# Mutating a nanobody against a Roseibium album AAA domain protein

The target was an AAA domain-containing protein from Roseibium album, possibly just one domain of it: MKLVFIHGAPATGKLTTARALLRAVPGRLFDNHVAIDVAQTVFDFGAPGFWELVHTVRCSVVEAAAKHDIPMLVTTYCYSASDRLQFEDLAAIMHKCHGEILPVHISCDRKEVLSRLGNSERAQRGKITTEQSLDEFNSIFVPAPAPRPNCLMLDSGVATADEMAATVVSRFGLCTSEKQSGR

The starting binder was a 123-residue nanobody: QVQLVESGGGLVQAGGSLRLSCAASGFTYGIIAMGWYRQAPGKEREFVAAIDWDEGRAYYADSVKGRFTISRDNAKNTVYLQMNSLKPEDTAVYYCAVGRSQTGSGSNYWDYWGQGTQVTVSS

Predicted structure:
Amino acid sequence: MKLVFIHGAPATGKLTTARALLRAVPGRLFDNHVAIDVAQTVFDFGAPGFWELVHTVRCSVVEAAAKHDIPMLVTTYCYSASDRLQFEDLAAIMHKCHGEILPVHISCDRKEVLSRLGNSERAQRGKITTEQSLDEFNSIFVPAPAPRPNCLMLDSGVATADEMAATVVSRFGLCTSEKQSGR
Amino acid sequence: QVQLVESGGGLVQAGGSLRLSCAASGFTYGIIAMGWYRQAPGKEREFVAAIDWDEGRAYYADSVKGRFTISRDNAKNTVYLQMNSLKPEDTAVYYCAVGRSQTGSGSNYWDYWGQGTQVTVSS
Repeated sequence: MKLVFIHGAPATGKLTTARALLRAVPGRLFDNHVAIDVAQTVFDFGAPGFWELVHTVRCSVVEAAAKHDIPMLVTTYCYSASDRLQFEDLAAIMHKCHGEILPVHISCDRKEVLSRLGNSERAQRGKITTEQSLDEFNSIFVPAPAPRPNCLMLDSGVATADEMAATVVSRFGLCTSEKQSGR
Repeated sequence: QVQLVESGGGLVQAGGSLRLSCAASGFTYGIIAMGWYRQAPGKEREFVAAIDWDEGRAYYADSVKGRFTISRDNAKNTVYLQMNSLKPEDTAVYYCAVGRSQTGSGSNYWDYWGQGTQVTVSS
């Protein structure tokens, strides 16, 4: 299985791009809110235990899909640098199941994103030298690409969802065939 | 600096309506979700509603489903709570909250809280 991991800050066009990709390539959608909806059956949003259950559901869905030879799963994720362990859990599942994780980082409003990343990159490049600085870093939403050399970087401020989807197809060599393409 | 400014509270008769607002400012990075909690005298703070900032999905406590509607304006970083068919049991201080991190919230997802706005529903 190929897990296309579309990630970035809120409102960067992740779901729109995921849908554009699935118009071009056969696969299934597991977007950000599906696991959240499941967790809310047990916990109020943001209550203790809520986000742990969200993560458990995400891992379970990805593992089940990989074990039963779903060719491609496209997921969306509001990924922050503090979510690295959650990403590594998904990557470990894909490795165990002999699949691939295909990270796609989407940003938008290029000037605004570059300003934010400049401040974030200085914090990330600098040593975290105190317990207070580490706690502040872990509690702050810092948009960051997944920690993989194959991570594709896209800018929704300069590309349409269809253009971004085409770049994903080309970069990862995805098969665009067939019956639903309206060829 | 992060600030949350709540407004729209007041006194209303049972069956009436109120609209609460909460404007968030001072955030350099994106907000993941905003929500409303309430606390009646002598009771624990309880969840009312939340809205995610990515796709605008709304979540409600069972006690308010069908009566309350949460909405957002992304451009203003503002969340709204439309409260209809109000009951005396809805009397509480209503608090706005902001969540910015999924992993920083093991026991405390809501990083920032407003000072609250009083809602009083008379019978």

The site spanned target loops around P10, F45 and P143, a strand carrying C78, and helices bearing K14, H33, D37, W51 and F141. All three CDR loops and part of the nanobody's framework reached it. Numbering runs sequentially along each chain, without an antibody scheme. Every structure and outcome here came from computer prediction, not from experiment.

1. D54->V, in CDR2, was predicted to diminish binding sharply. The aspartate had formed a salt bridge with target K14, hydrogen-bonded to the backbone of A11 and rested against P10 and C78. Valine can make neither polar interaction, which probably explains why no reliable pose emerged.

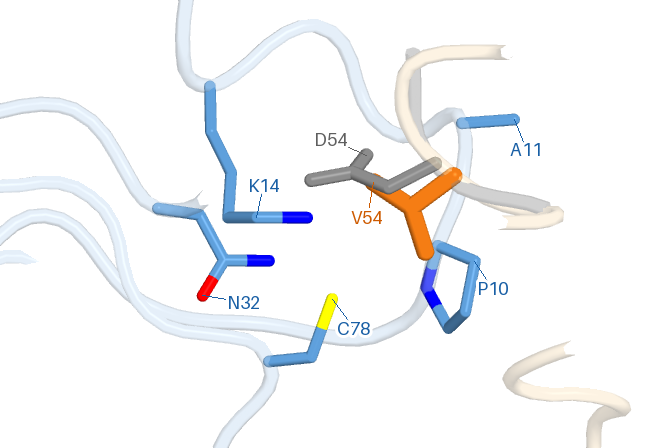
D54->V overlaid on the earlier pose near target P10, A11 and K14, with the old side chain gray, the new one orange and target residues blue. Each close-up shows one of several predicted models, with close polar atoms joined by dashes; a bond that most other predictions lack is treated as absent in the text.

2. D54->W also brought a steep fall in predicted binding and left the pose uncertain. A large ring did no better than a small hydrophobe, suggesting that the spot beside target K14 called for a carboxylate more than for nonpolar surface.

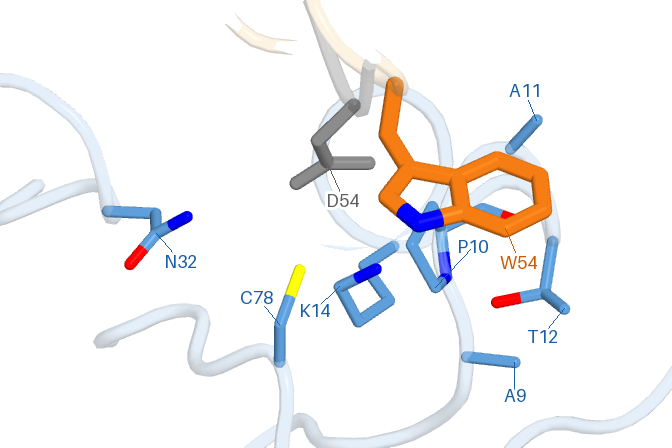
D54->W overlaid on the earlier pose near target P10, K14 and C78.

3. R100->V + T103->S + Y109->F, all in CDR3, was predicted to diminish binding greatly. The original residues had touched target I140, D83 and Q86, and F45, G46 and W51, respectively. Each replacement was smaller, but with three changes and no dependable pose, the cause stayed open.

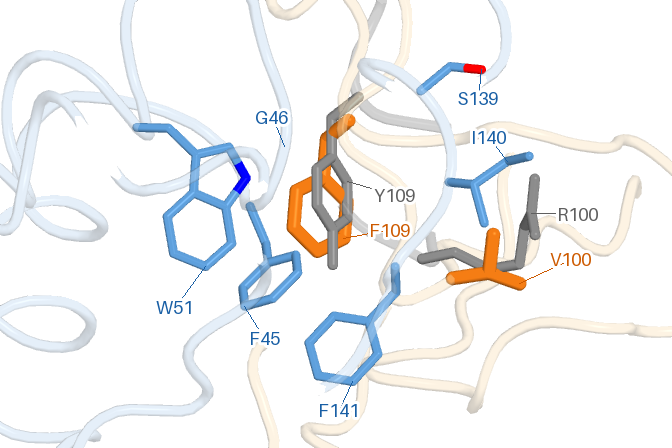
R100->V and Y109->F overlaid on the earlier pose near target F45, W51 and I140.

4. With D54->Y + E55->Q + T103->R, predicted binding dropped far below the starting design's, and no clear pose formed. E55 had lain against target L15, and T103 against D83 and Q86. Losing the D54 salt bridge again may have been enough, though the other mutations could have contributed.

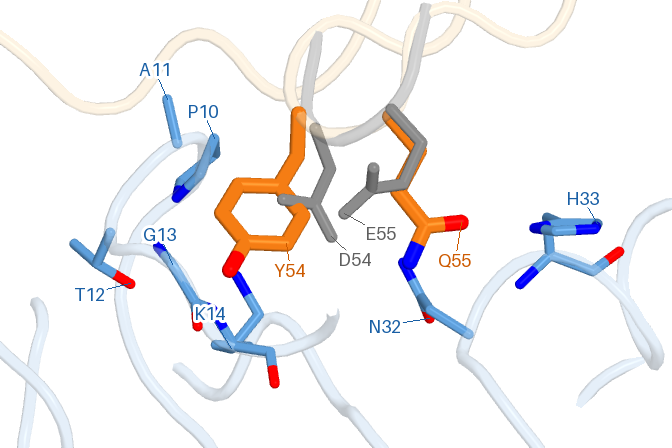
D54->Y and E55->Q overlaid on the earlier pose near target A11, K14 and H33.

5. R57->H, in CDR2, was predicted to diminish binding severely. Arginine had lain along target H33 and formed a salt bridge with D37. Histidine is shorter and mostly uncharged, so it likely could not keep that pairing, and the complex no longer settled.

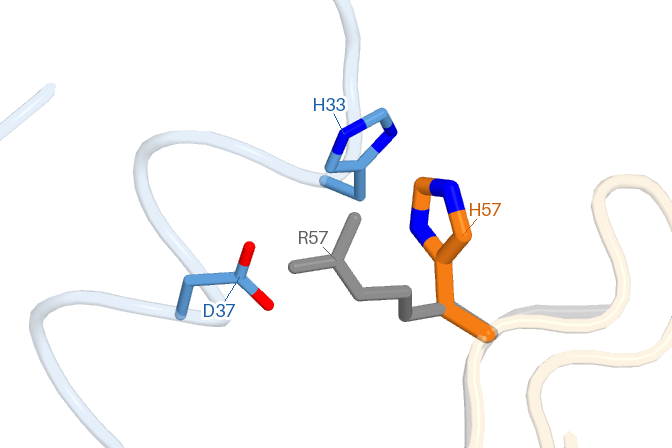
R57->H overlaid on the earlier pose beside target H33 and D37.

6. S101->T left predicted binding essentially unchanged. This CDR3 serine had only grazed target S82, and threonine merely brushed W51, S82 and I140. The extra methyl group apparently added little, and the starting design stayed in place.

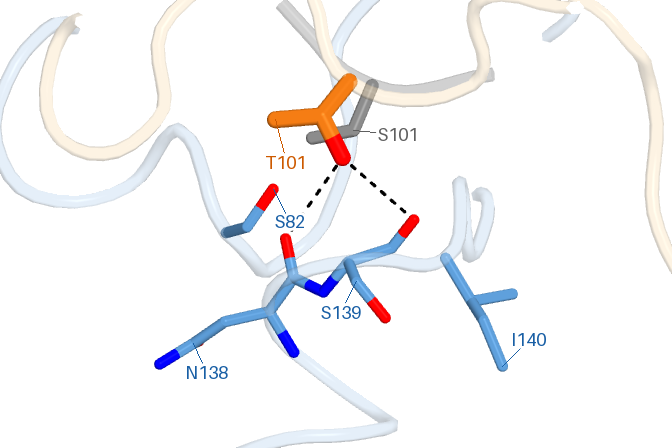
S101->T near target S82 and I140.

7. G104->R, also in CDR3, made no real difference to predicted binding and was not kept. Glycine had no lasting contact, and arginine only skimmed target W51 and S139. There seemed to be room for a long side chain, but no firm partner for this one.

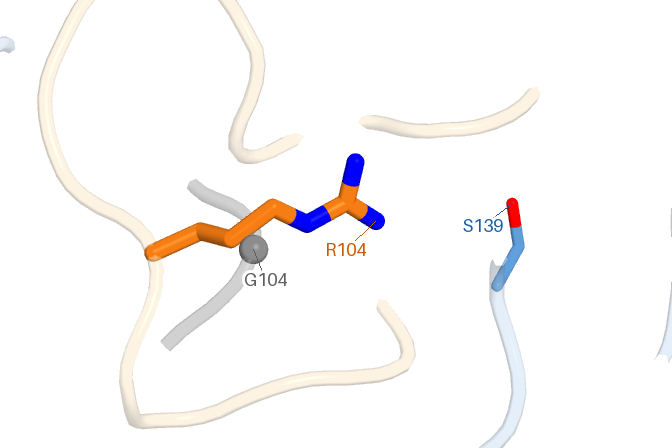
G104->R near target S139, with the old binder overlaid on the new pose.

8. Y29->D + R100->V + T103->S was predicted to diminish binding heavily, leaving no trustworthy pose. In CDR1, Y29 had rested on target P143. The two CDR3 mutations, at contacts with I140, D83 and Q86, were shared with design 3, which made them suspects, although neither was tested alone.

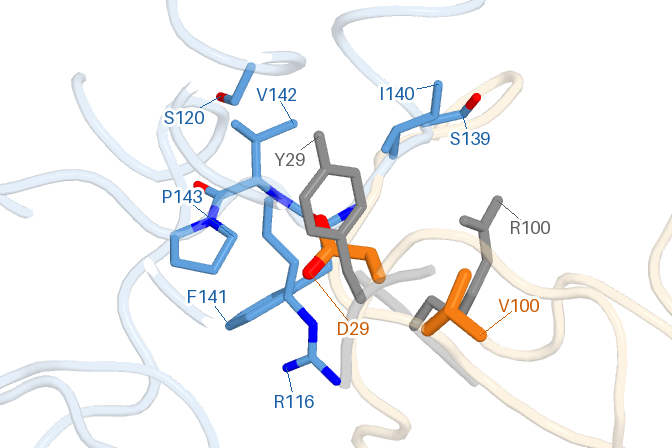
Y29->D and R100->V overlaid on the earlier pose near target I140 and P143.

9. G104->D was predicted to boost binding, and this became the best design so far. Where glycine had made no steady contact, aspartate packed against target G49 and W51 and hydrogen-bonded to the backbone of G49, W51 and E52. These residues lie at the start of a helix, where exposed backbone NH groups suit a carboxylate. That benefit apparently outweighed the nearby negative charge of E52 and the loss of binder Q102's hydrogen bond to target R58.

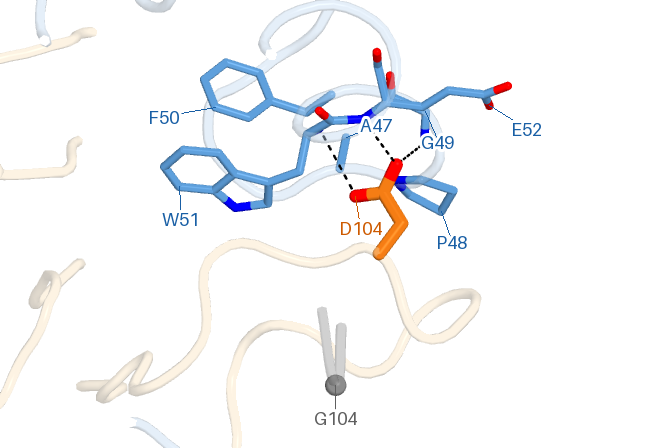
G104->D beside target G49, W51 and E52, with the old binder overlaid on the new pose.

10. Y29->E, added to design 9, was predicted to diminish binding markedly. In that design the tyrosine lay across target I140, F141 and V142. Swapping its ring for a charge plausibly cost this hydrophobic contact, and no convincing pose remained.

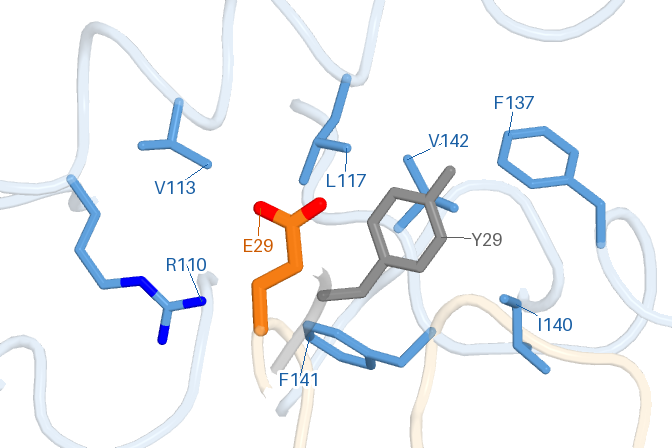
Y29->E overlaid on the earlier pose near target I140, F141 and V142.

11. G30->M, next door in CDR1, diminished predicted binding relative to design 9. Methionine packed against target F141, which glycine had barely reached, but binder R100 lost its contact with I140. The trade seems to have been unfavorable in this setting.

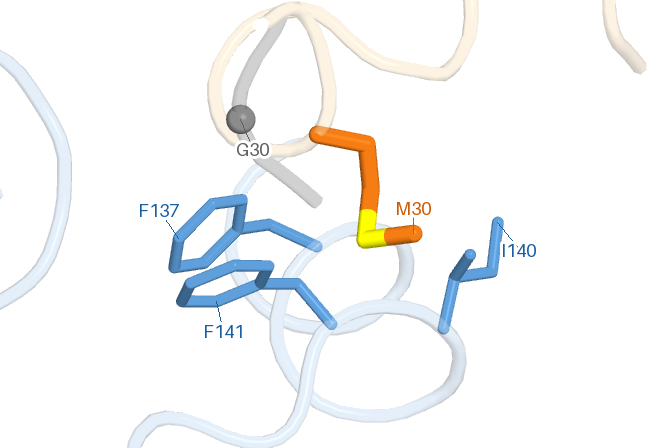
G30->M near target I140 and F141, with the old binder overlaid on the new pose.

12. E55->T + D104->Y + G106->M was predicted to diminish binding substantially. Tyrosine lay against target W51, E52 and Q86 but lacked the aspartate's backbone hydrogen bonds. Threonine gave up E55's contacts with L15 and H33, while methionine, like glycine, only grazed P48. The pose moved and binder D52 also lost its hold on H33, so several losses may have added up.

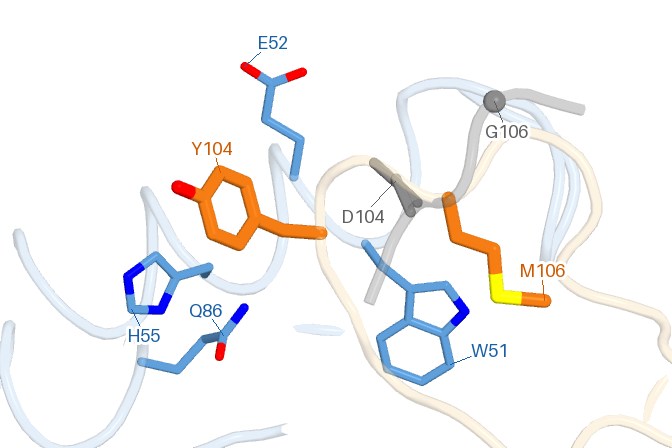
D104->Y and G106->M with target W51, E52 and Q86, the old binder overlaid on the new pose.

13. For D52->T, in CDR2, the prediction was much weaker binding and no settled pose. In design 9, the aspartate had packed against target H33 and hydrogen-bonded to it. Threonine's shorter reach and lack of charge may have broken that link.

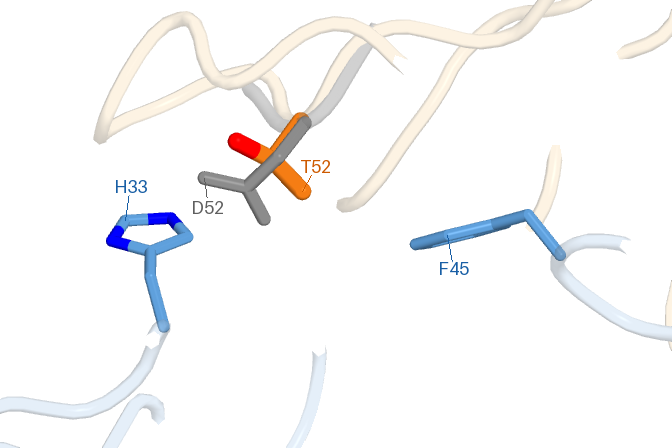
D52->T overlaid on the earlier pose near target H33 and F45.

14. Y29->E + G30->M + S105->R was predicted to boost binding over design 9, and it became the best design so far, with D104 retained. The pose shifted, and M30 now nestled among target P10, C78, Y79, S80 and P143, with a backbone-to-backbone hydrogen bond to F141. E29 lay against F141 and V142, while R105 only brushed F141, where serine had made no steady contact. Binder I32 moved from F141 to W51, and E55 gained a hydrogen bond to H33 while nearing the like-charged D31. The R100 contact with I140 and the Y109 contact with F45 were lost. Both CDR1 mutations had been unfavorable alone, so the gain probably depended on the combination and its new pose. S105->R was never isolated.

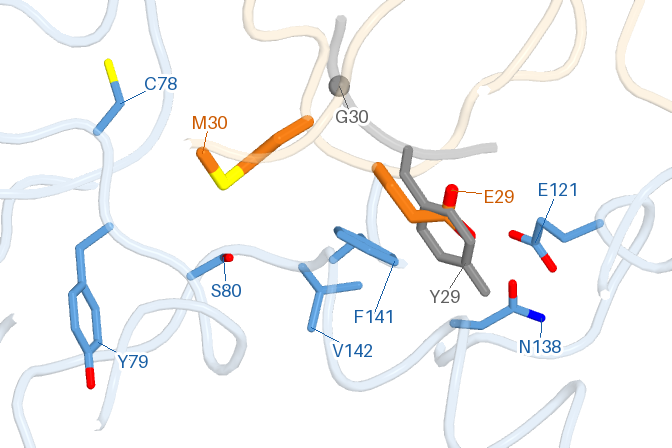
Y29->E and G30->M near target C78, Y79, S80, F141 and V142.

15. E29->L + I31->V + R105->F was predicted to diminish binding strongly compared with design 14. Leucine lost the contacts with target F141 and V142, and valine, like isoleucine, only skimmed P10. F105 packed against W51, E52, H55 and Q86 and made a backbone hydrogen bond with G49. However, the pose moved, taking M30 off C78 and breaking E55's bond to H33. The gains in CDR3 apparently did not cover the losses in the other loops.

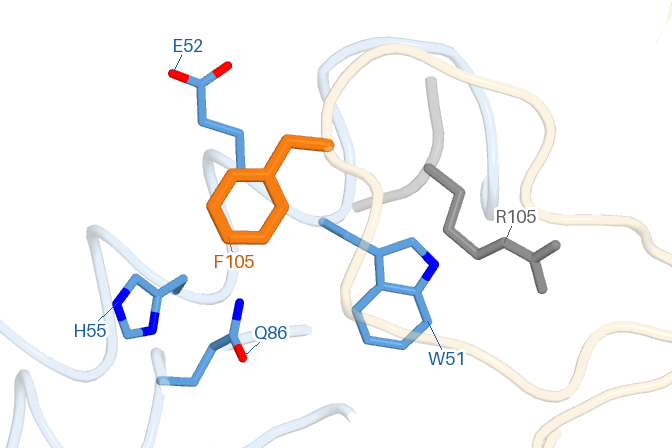
R105->F near target W51, E52, H55 and Q86, with the old binder overlaid on the new pose.

16. I31->L + I32->W + G106->F cut predicted binding drastically and gave no reliable pose. I32 had packed against target W51, whereas I31 and G106 had only grazed P10 and P48. Two new aromatic rings may have crowded the interface, but the contacts did not single out a cause.

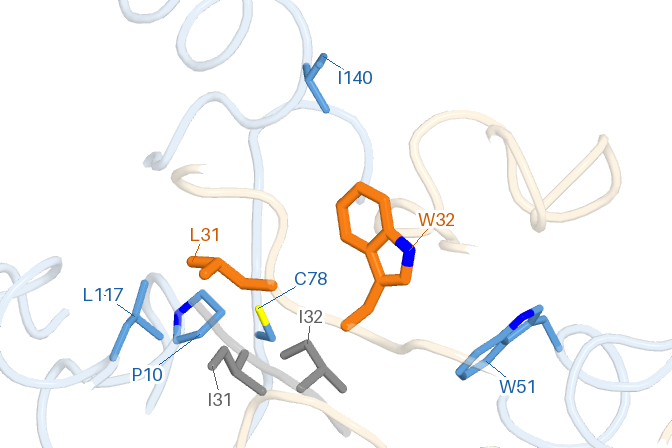
I31->L and I32->W near target P10, W51 and C78.

17. T28->L + Y59->E + G106->M was predicted to diminish binding by a wide margin, again without a clear pose. T28 and G106 had hardly touched the target, but Y59 in CDR2 had packed against I36, Q40 and F45 and hydrogen-bonded to D37. Glutamate would remove the ring and put a negative charge near D37, making it the likeliest cause, though it was not tested alone.

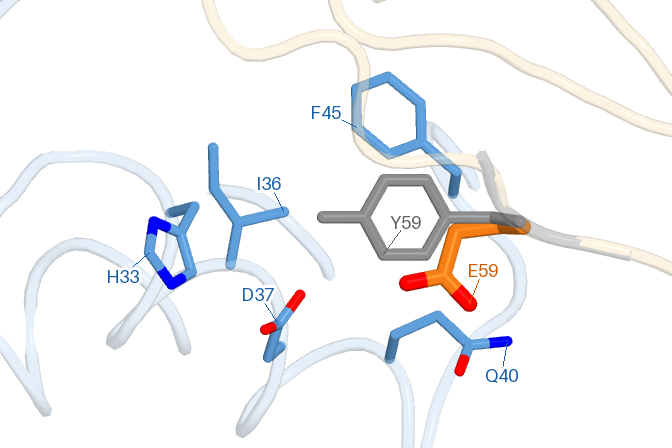
Y59->E overlaid on the earlier pose near target I36, D37, Q40 and F45.

Design 14 was the best overall, carrying Y29->E + G30->M + G104->D + S105->R. It had a confidently modelled interface and was predicted to bind far better than the start.

Its sequence was: QVQLVESGGGLVQAGGSLRLSCAASGFTEMIIAMGWYRQAPGKEREFVAAIDWDEGRAYYADSVKGRFTISRDNAKNTVYLQMNSLKPEDTAVYYCAVGRSQTDRGSNYWDYWGQGTQVTVSS

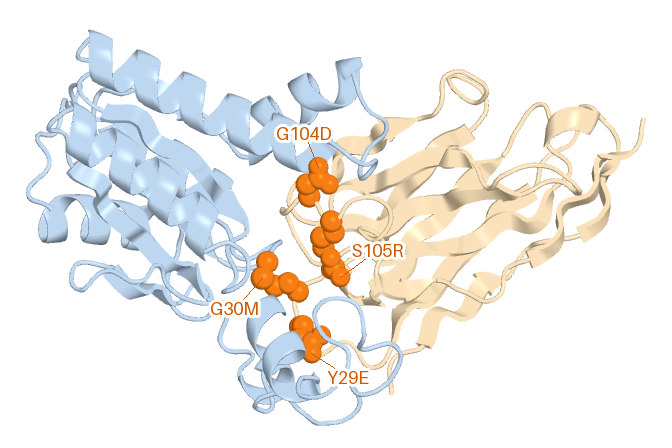
The final complex, with the target pale blue, the binder pale orange and side chains that differ from the start shown as orange spheres.

Against this target, the predictions favored well-placed charges on the binder: aspartate at 54 for target K14 and the A11 backbone, arginine at 57 for D37, and aspartate at 104 for the backbone near G49. They also preferred aspartate to threonine at 52, beside H33.

Around these, the favored pose used hydrophobic and aromatic side chains. Binder A33, F47, A50, Y59 and W110 covered target F45, while I32 and Y109 met W51, and Q102 hydrogen-bonded to R58 and the C78 backbone. M30 fitted between target P10, C78 and P143, but was favorable only in the company of E29 and R105.

The predictions argued against uncharged replacements at 52, 54 and 57, and against making either CDR1 mutation alone. With less certainty, they discouraged an acid at 59, a bulky ring at 32, and shrinking R100 and T103 together. New contacts were not enough when they came at the expense of established ones.